# Antibody Fv design against KhpA

A glutamate sits at the very end of the target sequence, on a short loop beyond the last strand. The target is the RNA-binding protein KhpA from Candidatus Hydrogenedentes, and the binder was an antibody Fv. All structures here were modelled, and every gain, loss or lack of change was computed, not measured.

Target sequence: MIPAAELVDFVVRRLVHHEDELRLETVEEEDGGVIRLTMNQEDVGRVIGRNGRTIKALRTLVSTAAGGSEKAVRVEVAE

Starting Fv: VH: QVQLQQPGAELVKPGASVKLSCKASGYTGNYYYFHWVKQRPGHGLEWIGEILLSDGETNYNEKIQKKATLTADKSSSTAFMQLSSLTSEDSAVYYCARNLFGNGFKVWGAGTTVTVSS VL: DILLTQSPAILSVSPGERVSFSCRASQSIGRDLHWYQQRTNGSPRLLIKYASSLESGIPSRFSGSGSGTDFTLSINSVESEDIANYYCQQTEDYPLTFGSGTKLEIK

Here is the predicted structure of the unmutated complex.
Amino acid sequence: MIPAAELVDFVVRRLVHHEDELRLETVEEEDGGVIRLTMNQEDVGRVIGRNGRTIKALRTLVSTAAGGSEKAVRVEVAE
Amino acid sequence: QVQLQQPGAELVKPGASVKLSCKASGYTGNYYYFHWVKQRPGHGLEWIGEILLSDGETNYNEKIQKKATLTADKSSSTAFMQLSSLTSEDSAVYYCARNLFGNGFKVWGAGTTVTVSS
Amino acid sequence: DILLTQSPAILSVSPGERVSFSCRASQSIGRDLHWYQQRTNGSPRLLIKYASSLESGIPSRFSGSGSGTDFTLSINSVESEDIANYYCQQTEDYPLTFGSGTKLEIK
């Protein structure tokens, strides 16, 4: 959990232009954790990437960093 | 907060084309995908395709004939779907919906009922 | 294409009973499975996102579980307003697909 959230924070801060508006929230659920990102609307495309390539890569890194734990940790961009 | 506005009904003749609209109102961003979903009477939901508002990038359900063409107008936050060469199989309710990549569809329009009458 | 198989086609239960809806994917989709309610003459409404996360504004009697290929939506105490069709949907891979639906009836 903690390493995954730190990884996401590190990566996303290098992608966004408005770091001061980036908010990362960790939420525990029965099946695992959620790392929820809120950001300036202009940065959403930078985090998602074309055809979702960037957010998919981030989600893969998070799942790998979790070490295949029993409960999944997922990344969500808040709507 | 966000609403998707669709016209309620379209009556069209076989062989014609129709262009359906989906206008987002309220808070709108440019990085949302607009999806189109078909539902024939007594049938389930069938995903037609999506368009990214910011650059017009599209993905289509390849199993559905090349019946639909998706476009968008970024300045008016409106997505469009043109259906061509209409037949009775195209009579359905057509929903638009919106998400960020990979999410469930949180916001849905009320749907446009297309009736293709012989 | 990823096929989502929902069973049974019709669930008929009494008010207050617990009911479960099954959705099975033809290949692993992780947790990229969402559940929708559609009442007669209504638009689909998102209930559960990412297999188990309750959407804001949805009553807590709804819950979801599963990962991989086998997913379940549950209502722990069915109310008359829950009469509807229920659909699962995957967003793991293109084309996006919906299940065939399960109709919930109250008897």
């Amino acid at each position: 959990m903690i390493p995954a959230a730190e990884l996401v924070d590190f990566v996303v801060r290098r992608l966004v232009h408005h770091e001061d508006e980036l908010r990362l929230e960790t939420v525990e659920e029965e099946d695992g954790g959620v790392i929820r990102l809120t950001m300036n609307q202009e940065d959403v495309g930078r985090v998602i990437g074309r055809n979702g390539r960037t957010i998919k890569a981030l989600r893969t890194l998070v799942s790998t960093a979790a070490g295949g734990s029993e409960k999944a940790v997922r990344v969500e961009v808040a709507e | 907060q966000v609403q998707l506005q669709q016209p309620g009904a379209e009556l069209v003749k076989p062989g014609a084309s129709v262009k359906l609209s989906c206008k987002a109102s309220g808070y709108t961003g440019n990085y949302y995908y607009f999806h189109w979903v078909k539902q024939r009477p007594g049938h389930g939901l069938e995903w037609i395709g999506e368009i990214l508002l910011s650059d017009g990038e599209t993905n289509y359900n390849e199993k559905i004939q090349k019946k639909a063409t998706l476009t968008a107008d970024k300045s008016s936050s409106t997505a469009f779907m043109q259906l061509s060469s209409l037949t009775s199989e195209d009579s359905a309710v057509y929903y638009c919906a919106r998400n960020l990549f990979g999410n469930g569809f949180k916001v849905w329009g009320a749907g446009t009922t297309v009736t293709v009458s012989s | 294409d990823i096929l989502l198989t929902q069973s049974p086609a019709i669930l008929s239960v009494s008010p207050g009973e617990r009911v479960s809806f099954s959705c099975r994917a033809s290949q692993s989709i992780g947790r990229d499975l969402h559940w929708y309610q559609q009442r007669t003459n209504g638009s689909p409404r998102l209930l559960i996102k990412y297999a188990s996360s309750l959407e804001s504004g949805i009553p807590s009697r709804f819950s979801g579980s599963g990962s991989g290929t086998d997913f379940t939506l549950s209502i722990n105490s069915v109310e008359s307003e829950d009469i509807a069709n229920y659909y699962c949907q995957q967003t793991e891979d293109y084309p996006l697909t919906f299940g065939s639906g399960t109709k919930l009836e109250i008897k």

Numbering runs sequentially along each chain. Binder residues carry VH or VL, and unprefixed residues belong to the target. Each mutant was made from the incumbent, the best design up to that point, and compared with it.

## 1. VH K106D + VL Y50R

With VH K106D + VL Y50R, predicted affinity was far lower, and the starting design stayed. VL Y50 had rested against R74, while VH K106 grazed E79. The mutant could not be docked reliably, but both changes plausibly put like charges together.

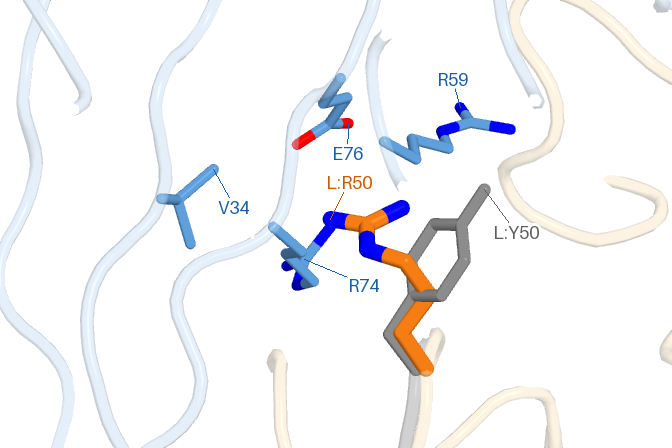
VL Y50R laid onto the earlier pose near R59, R74 and E76, with the old side chain gray, the new one orange and target residues blue. In every panel, a dashed line is a polar contact in that particular model; the discussion ignores those that don't recur across predictions.

## 2. VH F101N + VL S53W

VH F101N + VL S53W was predicted to bind much more tightly and became the incumbent. The pose shifted. VH F101 had lain against N51, G52 and K56; the asparagine instead packed on E76 and V77 and hydrogen-bonded to E79, to the V77 backbone and, through its own backbone, to R59. A small amide may suit this exposed strand edge.

VL W53 traded serine's hydrogen bonds to E29 and R74 for packing on R59 and R74, favorable partners for an aromatic ring. VL D32 also gained a salt bridge with K56.

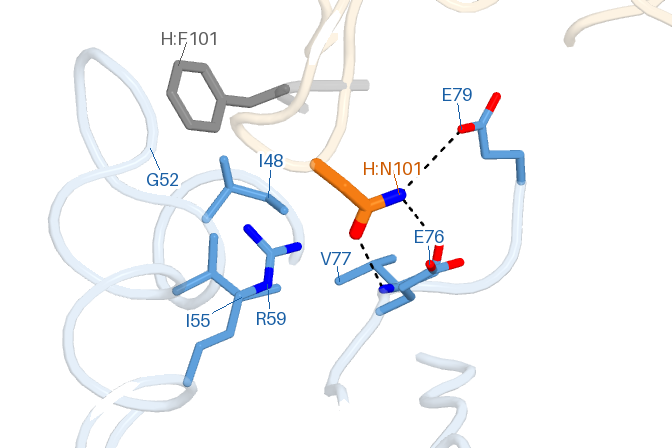
VH F101N among I48, R59, E76, V77 and E79.

## 3. VH L100M + VL T91N

VH L100M + VL T91N gave a predicted gain and was carried forward. In CDR-H3, leucine had packed only on E79, whereas the longer, flexible methionine also reached hydrophobic V77. VL position 91 kept its backbone hydrogen bond to K56. VH Y31 added contacts with G49 and R50, and VH Y33 with N51, so the benefit may have been spread out.

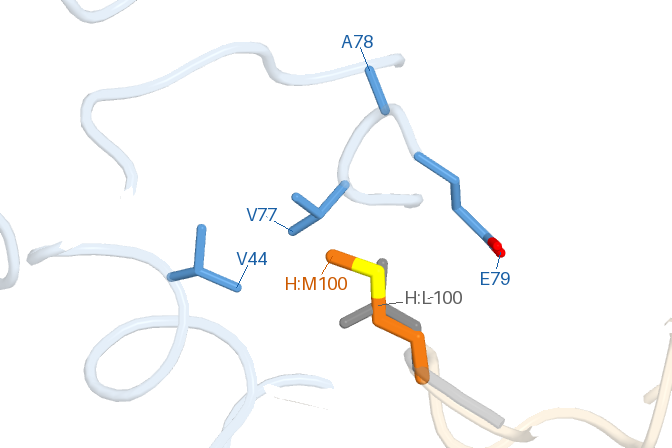
VH L100M beside V44, V77 and E79.

## 4. VL R31N + VL W53S

VL R31N + VL W53S was a far poorer predicted binder and was dropped. Serine still touched R74 but lacked the tryptophan's packing on R59. VL R31 had only brushed A72, which makes the missing ring the likelier cause. Contacts of VH Y31 with G49 and R50 also disappeared.

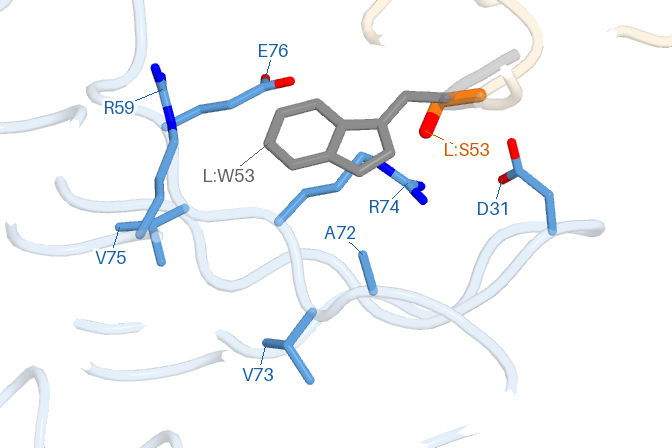
VL W53S near R59, R74 and E76.

## 5. VH E50N + VH N103D

VH E50N + VH N103D was predicted to strengthen binding and took over as the incumbent. VH N103 had only skimmed R59 and E76. Aspartate formed a salt bridge with R59, which may have outweighed its closeness to acidic E76. VH position 50 lost a marginal contact with N51, while VH M100 gained packing on I48.

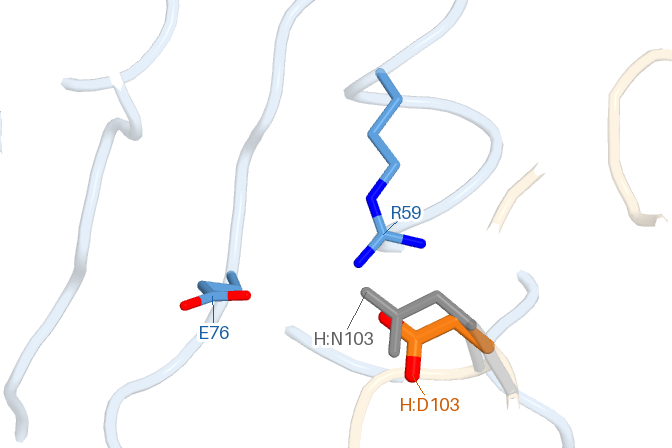
VH N103D with R59 and E76.

## 6. VH L52Y + VH K106M

Predicted affinity was about the same for VH L52Y + VH K106M, so the incumbent stood. Tyrosine in CDR-H2 packed on R50, which leucine had hardly reached, and VH position 106 remained peripheral to E79. VH Y31 met E42 but lost I48 and G49, perhaps cancelling any benefit.

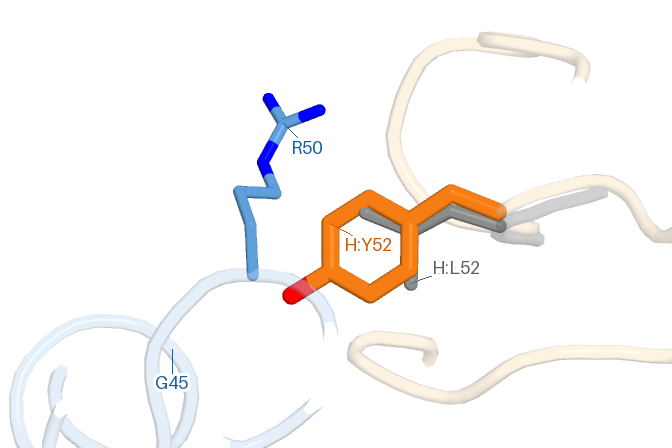
VH L52Y near G45 and R50.

## 7. VH G29P + VL Y94W

VH G29P + VL Y94W was predicted to bind more weakly and was set aside. Local contacts did not explain this: VH position 29 still grazed Q41, and either ring at VL 94 packed on N51. Elsewhere VH Y32 gained contact with E79, but the VH R98 salt bridge to E79 and the VH M100 packing on I48 were lost.

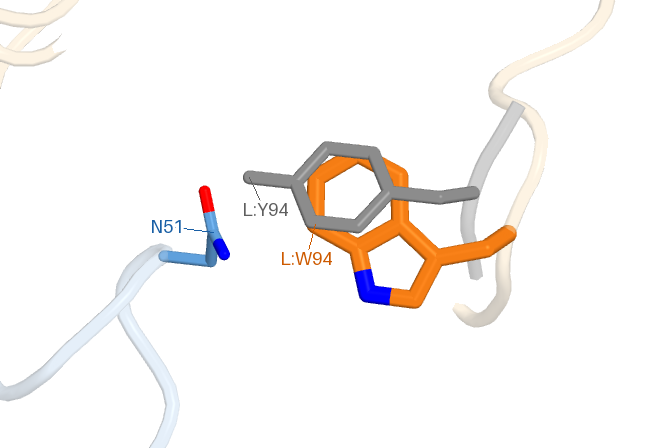
VL Y94W against N51.

## 8. VH N101F + VL W53T

A large predicted loss followed VH N101F + VL W53T, and neither change was kept. The pose moved, with phenylalanine lying on N51, G52 and I55, away from the strand and its hydrogen bonds. Threonine bonded to E29 and R74 but left R59 uncovered. Both positions resembled the starting design again.

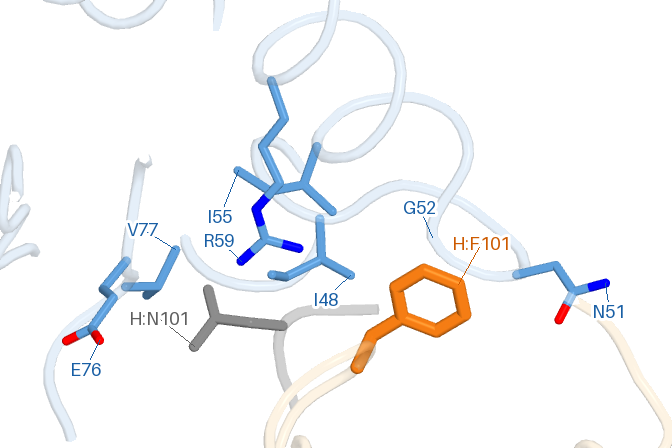
VH N101F among N51, G52, I55, R59 and V77.

## 9. VH D55R + VL L54W

VH D55R + VL L54W left predicted binding essentially unchanged and was not adopted. In CDR-H2, a salt bridge with R50 gave way to two neighboring positive charges. VL L54 had made a backbone hydrogen bond to D31; tryptophan packed on E30 and D31 and bonded through its backbone to R74. The effects may have offset each other, or both may have been minor.

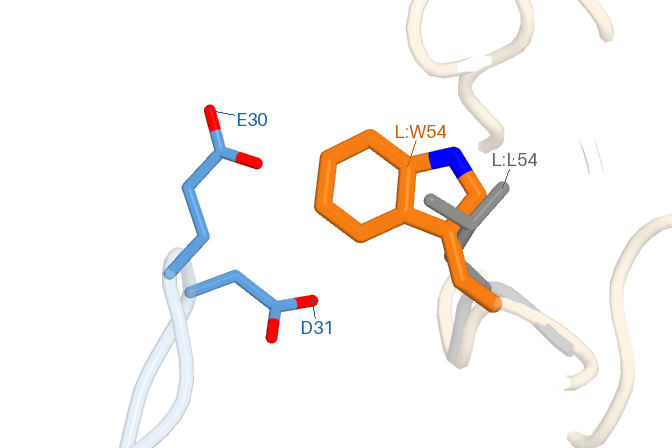
VL L54W beside E30 and D31.

## 10. VH M100F + VH N101Y

VH M100F + VH N101Y was predicted to weaken binding greatly and was discarded. Phenylalanine kept only E79 of the methionine's partners, losing I48 and V77. Tyrosine preserved the hydrogen bonds to R59 and V77 but no longer packed on E76. Two adjacent rings may have been too bulky here.

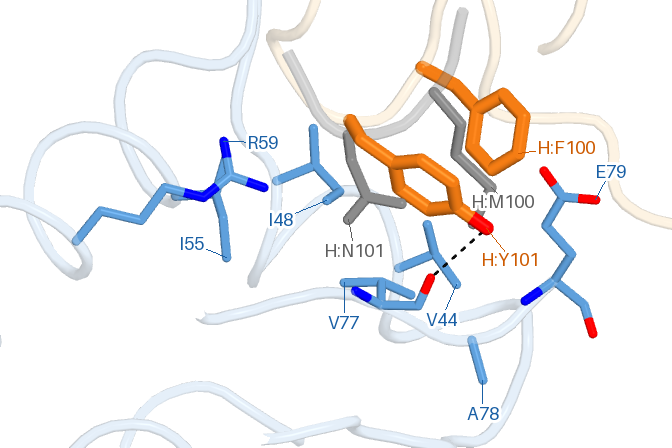
VH M100F + VH N101Y near I48, R59, V77 and E79.

## 11. VH Y27R + VH N101S

Predicted affinity was lower with VH Y27R + VH N101S, and the incumbent remained. VH Y27 had packed on E79, but arginine found no stable partner despite its complementary charge. Serine, possibly too short for the strand, touched I48 and lost the hydrogen bonds to R59 and V77. The salt bridge from VH R98 to E79 also went.

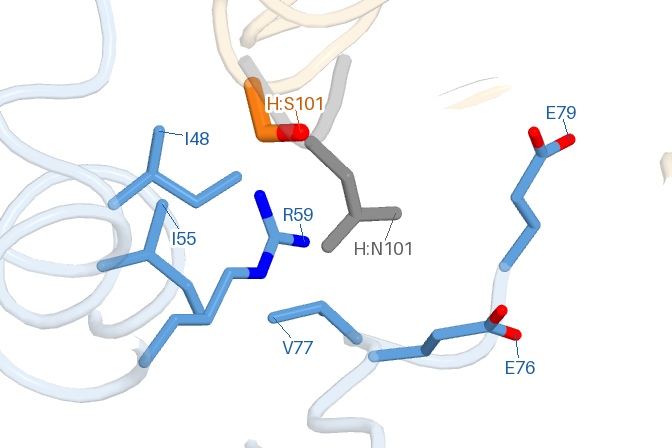
VH N101S among I48, R59, E76 and V77.

## 12. VL S52D + VL L54F

VL S52D + VL L54F made no real difference to predicted binding and was not retained. VL position 52 stayed on the fringe, brushing D31 and now K71. Phenylalanine kept the backbone hydrogen bond to D31 and added one to R74. Such bonds need no particular side chain, which may explain the tolerance.

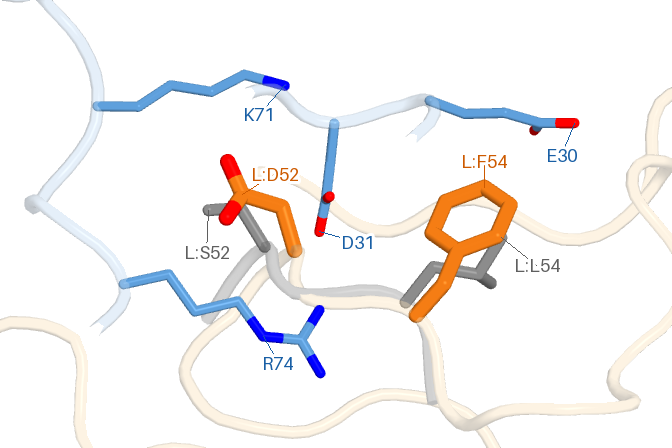
VL S52D + VL L54F near D31, K71 and R74.

## 13. VH Y31S + VH R98Y

VH Y31S + VH R98Y was predicted to bind far more weakly and went no further. VH Y31 had covered V44, G45, I48 and G49 and hydrogen-bonded to the G49 and R50 backbone. Glycines leave room for a ring to lie close, whereas serine scarcely reached V44 and G45. VH Y98 replaced a salt bridge to E79 with a hydrogen bond, and a new bridge from VH K106 apparently did not compensate.

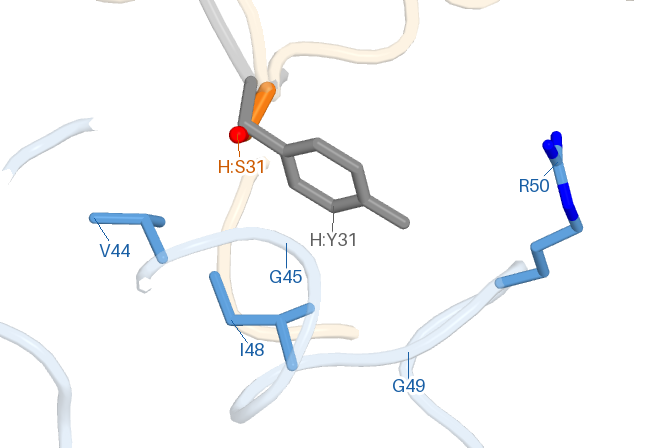
VH Y31S over V44, G45, I48, G49 and R50.

## 14. VH G29A + VH N101F

VH G29A + VH N101F brought a large predicted loss, leaving the incumbent in place. No trustworthy pose emerged, so the new contacts were unknown. VH G29 had been marginal to Q41, making the loss of VH N101 from the strand the likelier cause, in line with mutant 8.

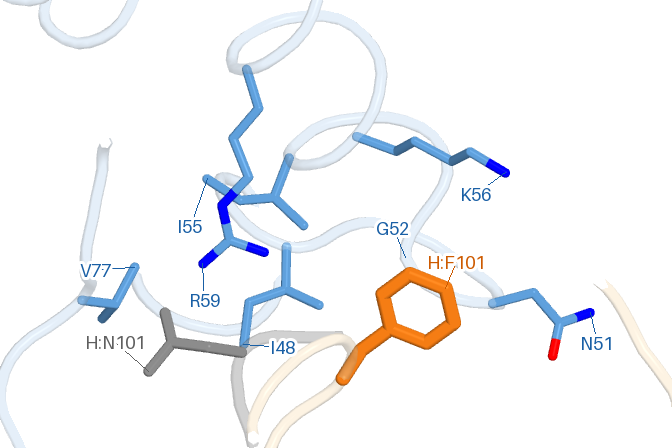
VH N101F with G52, I55, R59 and V77.

## 15. VH Y31I + VL R31W

VH Y31I + VL R31W was about level with the incumbent in predicted affinity and did not replace it. Isoleucine kept only V44 of the tyrosine's contacts. In CDR-L1, where arginine had just brushed A72, tryptophan packed on S63, K71 and A72 and hydrogen-bonded to the E70 backbone. This new patch may have repaid the loss on VH.

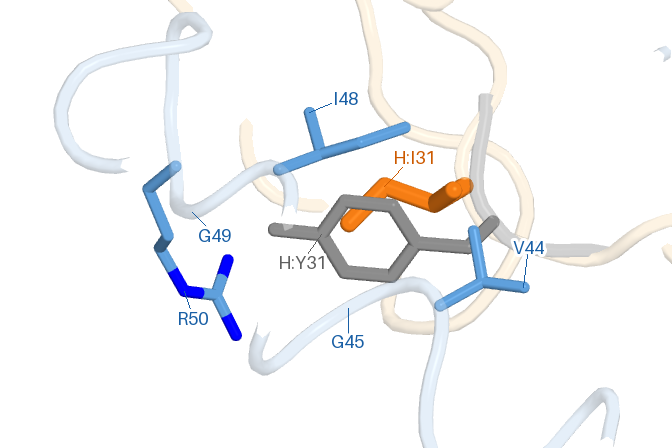
VH Y31I near V44, G45, I48 and G49.

## Final design

Mutant 5 was the best overall, carrying VH E50N + VH L100M + VH F101N + VH N103D + VL S53W + VL T91N. It had a confidently modelled interface and was predicted to bind far more tightly than the start.

Final Fv: VH: QVQLQQPGAELVKPGASVKLSCKASGYTGNYYYFHWVKQRPGHGLEWIGNILLSDGETNYNEKIQKKATLTADKSSSTAFMQLSSLTSEDSAVYYCARNMNGDGFKVWGAGTTVTVSS VL: DILLTQSPAILSVSPGERVSFSCRASQSIGRDLHWYQQRTNGSPRLLIKYASWLESGIPSRFSGSGSGTDFTLSINSVESEDIANYYCQQNEDYPLTFGSGTKLEIK

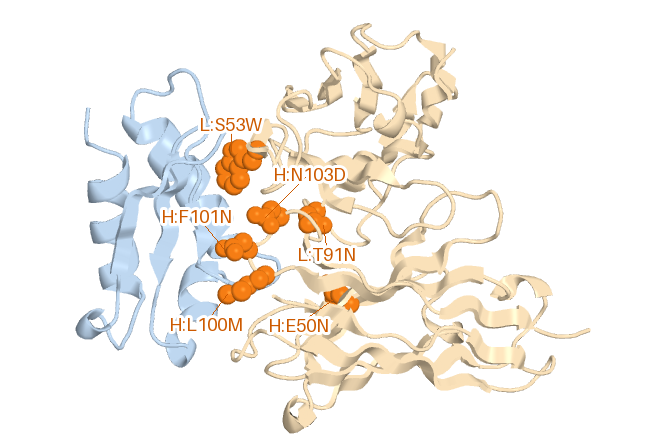
The final complex, with the target pale blue, the binder pale orange and side chains that differ from the start as orange spheres.

## What the target wants

Changes always came in pairs, so single-position preferences are inferences. The predictions favored asparagine at VH 101 against the E76 and V77 strand, and flexible, hydrophobic methionine at VH 100 across I48 and V77. They favored surrounding R59 with an acid at VH 103 and a tryptophan at VL 53 that also covered R74. Salt bridges from VH R98 to E79 and VL D32 to K56 supported this core. Tyrosine suited VH 31 over the glycine-rich patch, although isoleucine was tolerated alongside VL R31W.

The predictions disfavored pairs that introduced rings at VH 100 or 101, serine at VH 31 or 101, or small polar residues at VL 53. The same held for arginine at VL 50 combined with aspartate at VH 106. Extra contacts at the rim, from VH 52 or VL 54, brought no net predicted gain.